Designing a minibinder against an ABC transporter ATP-binding protein

A leucine on a target helix, flanked by acidic side chains, was the most distinctive residue of this site on an ABC transporter ATP-binding protein. The structures and binding changes described here all came from computation, and none was measured.

Target sequence: MGRRDPLLPATSLHVNRGELLLATGRRQDHRTALALVLSGRMKATGGLITWDGSERIKPRRLASALVDSPGVNEPEQHLSVRDLVTEDLALVPRRYRGALLSNPWLKVNSFEDIAGLWTEQLDPGRRLELLTALALANPRTDLLVVDSPDRHGADESEWLPGLQRLAFDGGRPLAVVATVGALPTSWDGPSAAIGNAAAGDAATGNAAETAELETEVAK

Starting 64-residue binder: MDDLEKFLDTLIKNIDETDVEVIKMARKIIREEYSKAKNEKEKKERNDTIKEKIQEIIERFSVD

Predicted starting complex, target first:
Amino acid sequence: MGRRDPLLPATSLHVNRGELLLATGRRQDHRTALALVLSGRMKATGGLITWDGSERIKPRRLASALVDSPGVNEPEQHLSVRDLVTEDLALVPRRYRGALLSNPWLKVNSFEDIAGLWTEQLDPGRRLELLTALALANPRTDLLVVDSPDRHGADESEWLPGLQRLAFDGGRPLAVVATVGALPTSWDGPSAAIGNAAAGDAATGNAAETAELETEVAK
Amino acid sequence: MDDLEKFLDTLIKNIDETDVEVIKMARKIIREEYSKAKNEKEKKERNDTIKEKIQEIIERFSVD
């Protein structure tokens, strides 16, 4: 994707803590680019991105986690769950992790039954539960960005209810954005189509001039 | 130990400046490149390529 063909078409969305927003796009490269921009791991070429009233990228990166992004941080197929947990817990900042040891953590989070499995052996639902739990091991994570959880061919029941619970019932103020190839037919919550500020509604619902000038990927 | 190990230790010690995602990608790159090697000599021959790939990732994910 060159600069003549934008890596992330102009997109406008808004998500609050306690909400799950589904960002839809048919192309994986668009979904991953959005996930990287929202999580503070790629600069947007234009528009405005704010989090907690700030445009600063580093605070957003430190407050966010990117989950299971293809070609970025998708776990290796033959890495055991125990090894993945050990490696990821070691990256939680020392001031927050205390004595985070892999076996106690696996027990407390009810992952002992999968600890000896390779990540490729996990069904999609358990994979997502594990990877989101690891992302939330850092207590400063306020924004969870999940890349393409629907890509495994699984029914929406394998990924949608879990993400809703993390946003709504998780016991800490968490905003969740999931990029998806298509909206589930049952979804009536927050959503945004990738490119909605560039293409807008094809009928008469124009992308407003303010939308193009003030287009942002997230707030 | 070797030059690659020192490079990785430096990244981890500077974790507040180094995105944890870069460290995860570095681990993946090392495992992938070493899987192509048949012996310890071939592994050492791949260390320069590994460092180059990790440096490219550091640059691509820099937001400074």
């Amino acid at each position: 994707m060159g600069r003549r063909d934008p890596l992330l078409p102009a997109t406008s969305l808004h998500v609050n803590r306690g909400e799950l927003l589904l960002a839809t796009g048919r192309r994986q490269d668009h979904r991953t680019a959005l996930a990287l921009v929202l999580s503070g791991r790629m600069k947007a070429t234009g528009g405005l991105i704010t989090w907690d009233g700030s445009e600063r990228i580093k605070p957003r990166r430190l407050a966010s986690a990117l989950v299971d992004s293809p070609g970025v941080n998708e776990p290796e197929q033959h890495l055991s769950v125990r090894d993945l947990v050990t490696e990821d817990l070691a990256l939680v900042p020392r001031r927050y992790r205390g004595a985070l040891l892999s076996n106690p953590w696996l027990k407390v989070n009810s992952f002992e039954d999968i600890a000896g499995l390779w990540t490729e052996q996990l069904d999609p639902g358990r994979r997502l539960e594990l990877l989101t739990a690891l992302a939330l091991a850092n207590p400063r994570t306020d924004l969870l960005v999940v890349d393409s959880p629907d890509r495994h061919g699984a029914d929406e029941s394998e990924w949608l209810p879990g993400l809703q619970r993390l946003a709504f019932d998780g016991g800490r103020p968490l905003a969740v954005v999931a990029t998806v190839g298509a909206l589930p037919t049952s979804w009536d919550g927050p959503s945004a189509a990738i490119g909605n500020a560039a293409a807008g509604d094809a009928a008469t619902g124009n992308a407003a001039e303010t939308a193009e000038l003030e287009t942002e990927v997230a707030k | 130990m070797d030059d690659l190990e020192k490079f990785l230790d430096t990244l981890i010690k500077n974790i507040d400046e180094t995105d944890v995602e870069v460290i995860k990608m570095a681990r993946k790159i090392i495992r992938e490149e070493y899987s192509k090697a048949k012996n310890e000599k071939e592994k050492k021959e791949r260390n320069d390529t590994i460092k180059e790939k990790i440096q490219e990732i550091i640059e691509r994910f820099s937001v400074d």

That leucine, Leu91, initially met the binder's Ile15, Val20, Ile23 and Lys24. The site also offered acidic residues (Glu76, Glu87, Asp88), basic ones (Arg41, Lys58, Arg61, Arg95) and a loop around Val72. Each mutant was compared with the incumbent, meaning the best design so far, beginning with the starting binder. All substitutions were in the binder.

1. Lys24Leu and Phe61Trp came first. Lys24, in helix 2, had formed a salt bridge with the target's Asp88 and touched Leu91, while Phe61, in helix 3, lay against Leu36, Arg41 and Val72. The pair was predicted to diminish binding sharply and was dropped. No reliable bound arrangement emerged, so the lost charge and the larger ring both remained suspects.

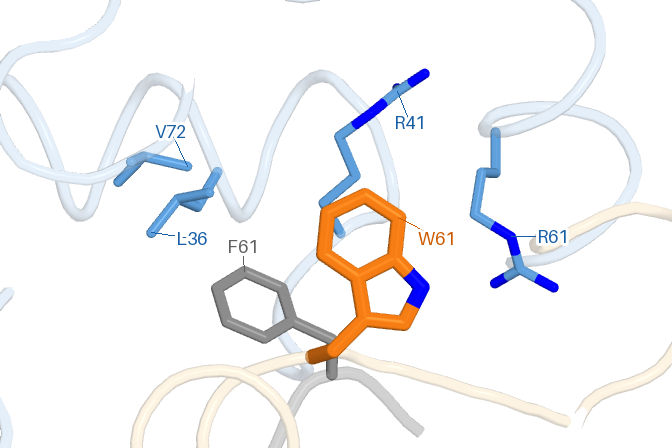
Phe61Trp near the target's Leu36, Arg41, Arg61 and Val72, with the old side chain gray, the new one orange and target residues blue. In every panel, a dashed line is a polar contact in that particular model; only those that persist from model to model count as bonds in the text.

2. Asp16Glu was combined with Arg27Phe. Asp16, in a loop, had paired with the target's Arg95; Arg27, in helix 2, had rested on Glu87 and hydrogen-bonded to its backbone. The calculation favored this mutant, which became the incumbent. Glu16 kept the salt bridge, reached Leu62 and made a backbone hydrogen bond to Arg61, while Phe27 covered Glu87 and Leu91. Longer reach or added hydrophobic burial could have been responsible.

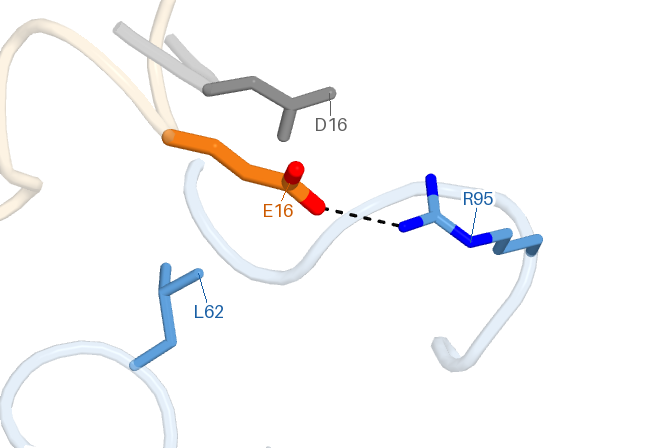
Asp16Glu beside the target's Leu62 and Arg95.

3. Glu21Val and Lys28Arg both altered helix 2. Glu21 had touched the target's Arg41 and hydrogen-bonded to Asn73; Lys28 had touched Glu76 and bonded to Glu74's backbone. Together they were predicted to boost binding, and both were kept. Val21 retained only Arg41, whereas Arg28 added a bond to Val72's backbone. Elsewhere, the binder's Lys24 gained a salt bridge to Glu87 and its Asp64 lost one to Lys58. Neither substitution could be credited alone.

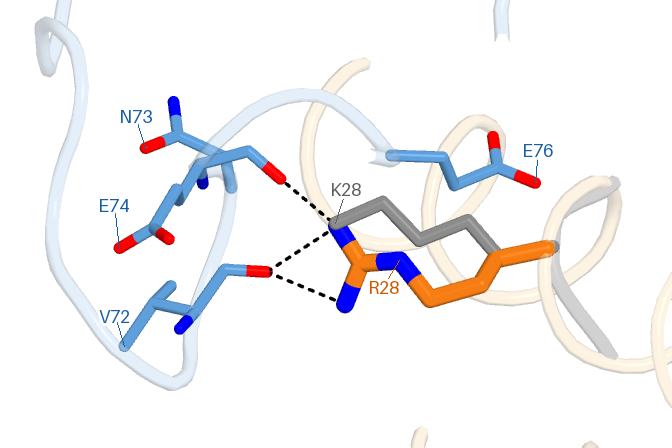
Lys28Arg beside the target's Val72, Asn73, Glu74 and Glu76.

4. Met25Gln replaced a helix 2 residue that only grazed the target's Gly71 and Val72. It was favored by the calculation and carried forward. Gln25 hydrogen-bonded to Val72's backbone as Arg28 gave up that bond, and the binder's Val63 and Asp64 engaged Lys58. An amide probably suited this exposed backbone better than methionine, which has no donor in its side chain.

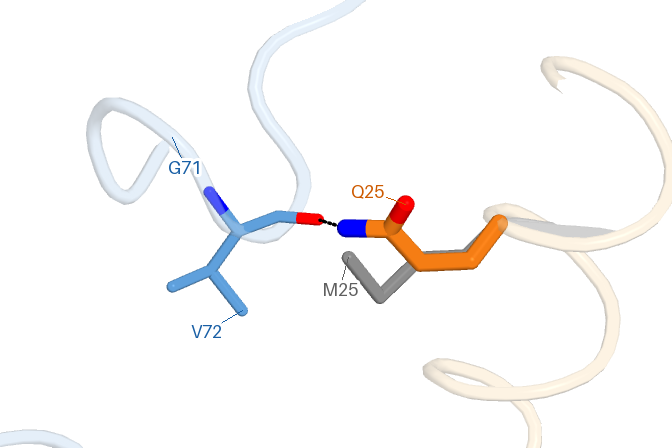
Met25Gln beside the target's Gly71 and Val72.

5. Glu16Asp was paired with Val21Ile. Glu16 had contacted the target's Arg61, Leu62, Pro93 and Arg95, and Val21 only Arg41. Predicted binding hardly moved, so the incumbent stayed. Asp16 lost Pro93 and Arg95, while Ile21 added Leu66 and Val72. The effects may have cancelled, or both may have been small.

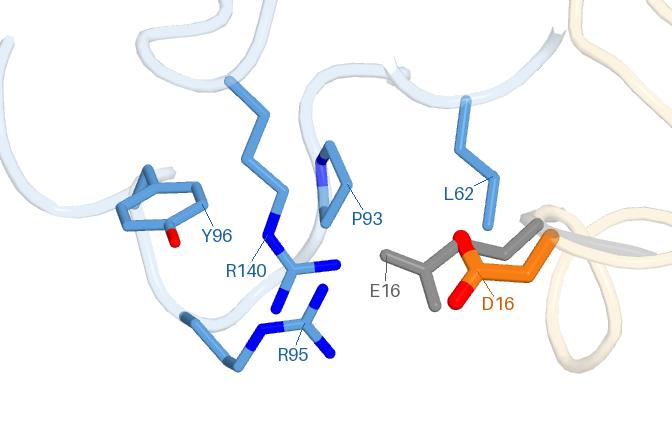
Glu16Asp near the target's Leu62, Pro93, Arg95 and Tyr96.

6. Glu16Gln and Asp19Gly removed two loop charges: Glu16 had paired with the target's Arg95, and Asp19 had paired with Arg41 while touching Arg61. The calculation strongly disfavored the mutant, and it was set aside. Gln16 only brushed the target, and Gly19 had no lasting contact. A less acidic loop was presumably a poorer match for this basic surface.

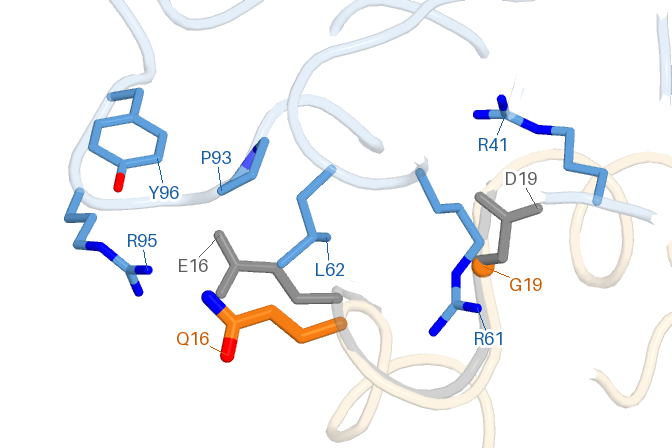
Glu16Gln and Asp19Gly among the target's Arg41, Arg61, Leu62 and Arg95.

7. Asp19Gly alone changed the same partner of the target's Arg41 and Arg61. This was predicted to diminish binding and was not kept. Gly19 again held nothing steadily, and the binder's Ile15 and Glu16 left Pro93. The lost salt bridge or extra flexibility could explain it, and the steeper fall in mutant 6 suggested that Glu16Gln had carried its own cost.

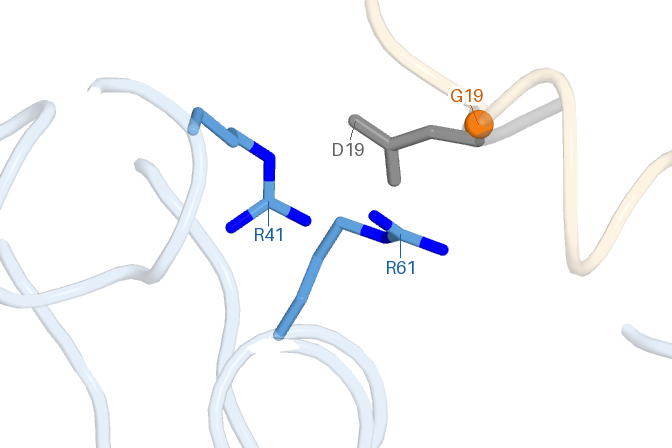
Asp19Gly beside the target's Arg41 and Arg61.

8. Glu17Tyr came with Gln25Arg. Glu17, in the loop, had a salt bridge to the target's Lys58 and a backbone hydrogen bond to Arg61; Gln25 had bonded to Val72's backbone. Disfavored by the calculation, the pair was discarded. Arg25 bonded to the backbones of Gly71 and Val72, but Tyr17 scarcely reached Arg61, and neighboring Glu16 lost Arg61, Leu62 and Pro93. The loop seemed the likelier source of trouble.

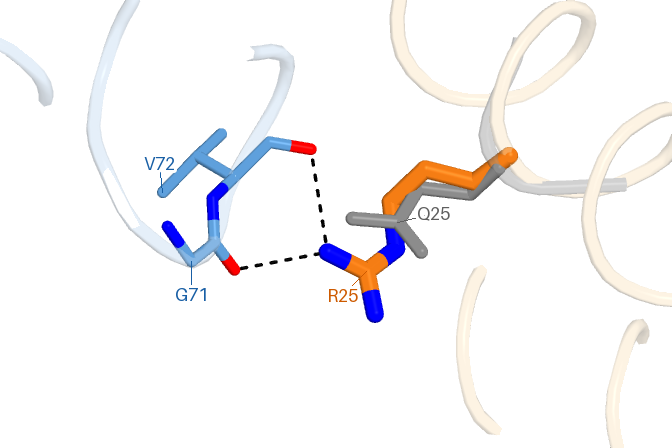
Gln25Arg beside the target's Gly71 and Val72.

9. Glu17Asp shortened the residue that had engaged the target's Lys58 and Arg61 while preserving its charge. The prediction was for diminished binding, and Glu17 stayed. Asp17 made no salt bridge and only skimmed Arg61. Charge alone was apparently insufficient without glutamate's extra methylene to reach the lysine.

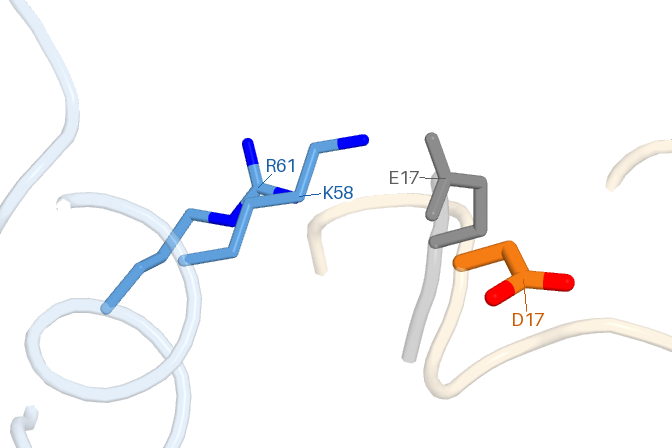
Glu17Asp beside the target's Lys58 and Arg61.

10. Phe27Ala and Phe61Tyr changed the ring lying on the target's Glu87 and Leu91 and the ring lying on Val72. Binding was predicted to diminish greatly, leaving the incumbent in place. Ala27 hardly met Glu87, Tyr61 still touched Val72, and the binder's Glu16 and Glu17 lost their bonds to Arg61. Uncovering Leu91 was a plausible cause, though the new hydroxyl could not be excluded.

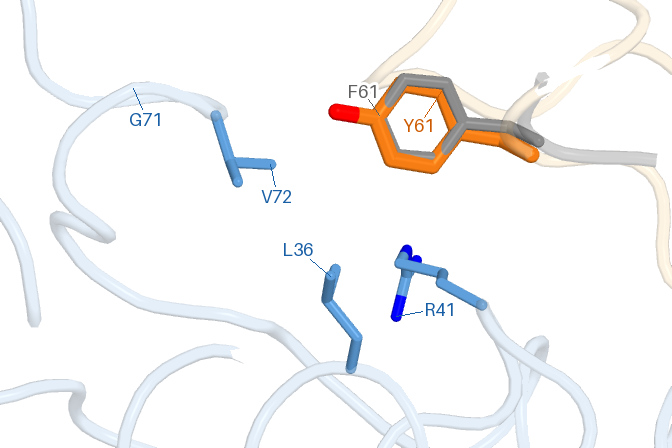
Phe61Tyr near the target's Leu36, Arg41, Gly71 and Val72.

11. Arg28Ala was combined with Asp64Asn. Arg28 had by then only rested on the target's Glu76; the C-terminal Asp64 had a salt bridge to Lys58 and a backbone hydrogen bond to Lys43. The calculation was indifferent, and neither was adopted. Ala28 still met Glu76, while Asn64 merely grazed Lys43. Both charges appeared dispensable, perhaps because they sat at the edges of the interface.

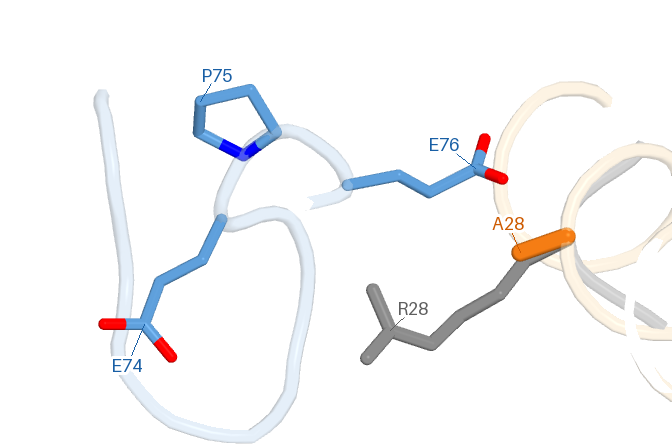
Arg28Ala beside the target's Glu74, Pro75 and Glu76.

12. Val63Ile enlarged a tail residue nestled among the target's Arg41, Met42, Ile57 and Lys58. Predicted binding was about level, so valine remained. Ile63 kept Arg41 and Ile57 and made a backbone hydrogen bond to Lys43, while the binder's Asp64 lost Lys43 and Lys58. The tail seemed to exchange contacts without net benefit.

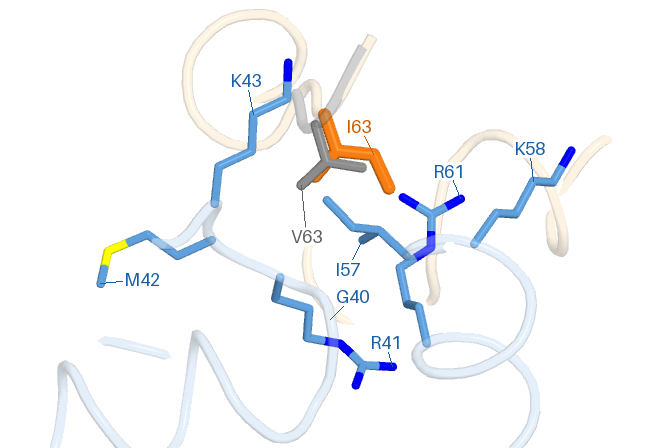
Val63Ile among the target's Arg41, Met42, Lys43, Ile57 and Lys58.

13. Val20Ala and Phe27Leu shrank two helix 2 residues that touched the target's Leu91, with Phe27 also touching Glu87. This mutant was heavily disfavored by the calculation and went no further. Ala20 still met Leu91, but Leu27 reached only Glu87, and the binder's Glu16 lost Arg61 and Leu62. Thinner packing around Leu91 probably mattered, although the two substitutions were not separated.

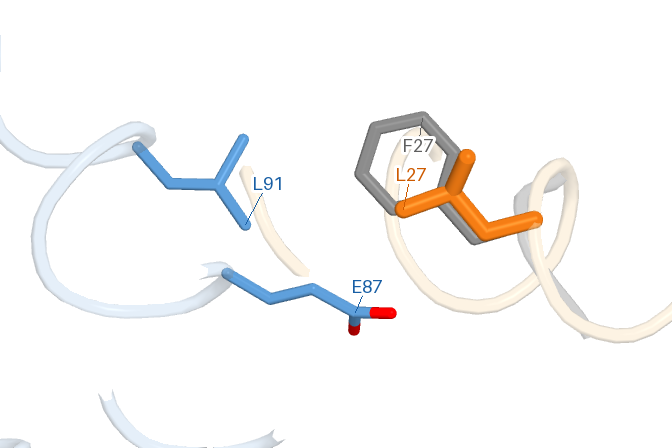
Phe27Leu beside the target's Glu87 and Leu91.

14. Phe27Asp put an acid in place of the ring on the target's Glu87 and Leu91. A large drop in binding was predicted, and Phe27 was retained. Asp27 sat close to the like-charged Glu76 and Glu87, and the binder's loop lost contacts again. Repulsion probably compounded the missing Leu91 contact, which the alanine and leucine variants had also lacked.

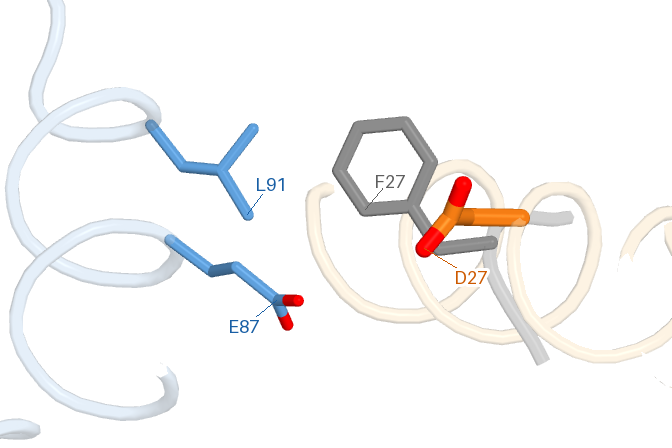
Phe27Asp beside the target's Glu87 and Leu91.

15. Arg28Gly removed the side chain resting on the target's Glu76. The calculation neither favored nor disfavored it, and the incumbent stood. Gly28 scarcely touched Glu76. As with alanine, this suggested that Arg28 contributed little once Gln25 was bonding to the Val72 loop.

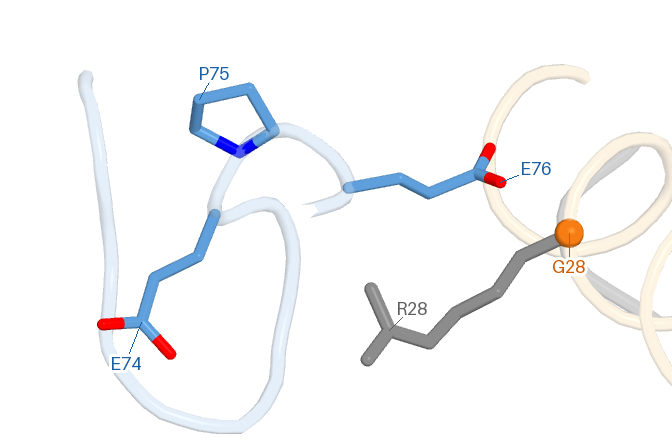
Arg28Gly beside the target's Glu74, Pro75 and Glu76.

16. Glu17Arg reversed the charge of the residue engaging the target's Lys58 and Arg61. It was predicted to diminish binding and was dropped. Arg17 found no stable partner, and adjacent Glu16 lost Arg61 and Leu62. Taken with tyrosine and aspartate, this implied that the position needed both negative charge and reach.

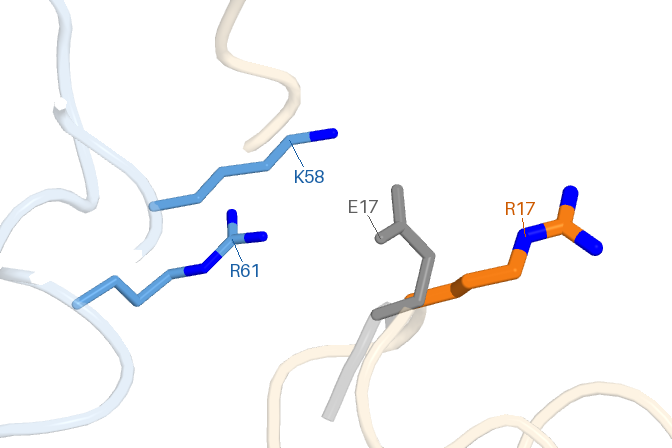
Glu17Arg beside the target's Lys58 and Arg61.

17. Phe61Val replaced the helix 3 ring touching the target's Val72 with a small branched side chain. The calculation disfavored it, so phenylalanine stayed. Val61 made no persistent contact, and the binder's Glu16 and Glu17 lost their bonds to Arg61. Valine was probably too short for Val72, though the contacts did not explain the distant loop changes.

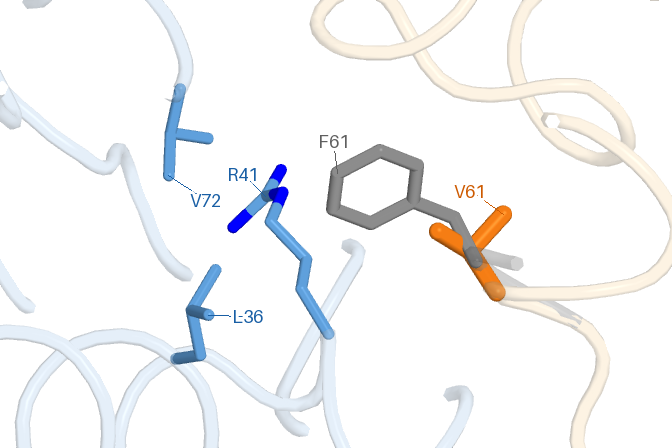
Phe61Val near the target's Leu36, Arg41 and Val72.

The best design overall was mutant 4, carrying Asp16Glu, Glu21Val, Met25Gln, Arg27Phe and Lys28Arg. It had a confidently modelled interface and was predicted to bind far better than the starting binder.

Final sequence: MDDLEKFLDTLIKNIEETDVVVIKQAFRIIREEYSKAKNEKEKKERNDTIKEKIQEIIERFSVD

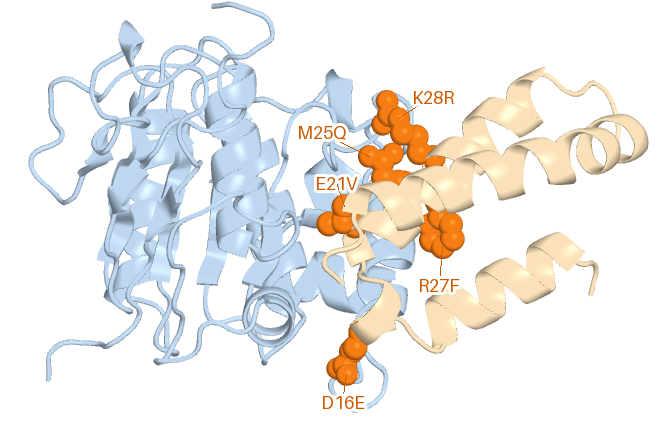
The final complex, with the target pale blue, the binder pale orange and the side chains that differ from the start as orange spheres.

The predictions favored hydrophobic cover for the target's Leu91, from phenylalanine at binder position 27 alongside Ile15, Val20 and Ile23. Opposite the basic surface they favored an acidic loop: glutamate at 17 for Lys58, aspartate at 19 for Arg41 and, less certainly, an acid at 16. Near Val72 they favored glutamine at 25 for the backbone and phenylalanine at 61 for packing. The binder's Lys24 and Arg31 complemented the target's acidic patch, though neither was varied alone, while positions 28, 63 and 64 tolerated the changes tried. The things to avoid, by these predictions, were an acid or a smaller side chain at 27, a shortened or positive residue at 17, glycine at 19 and a small side chain at 61.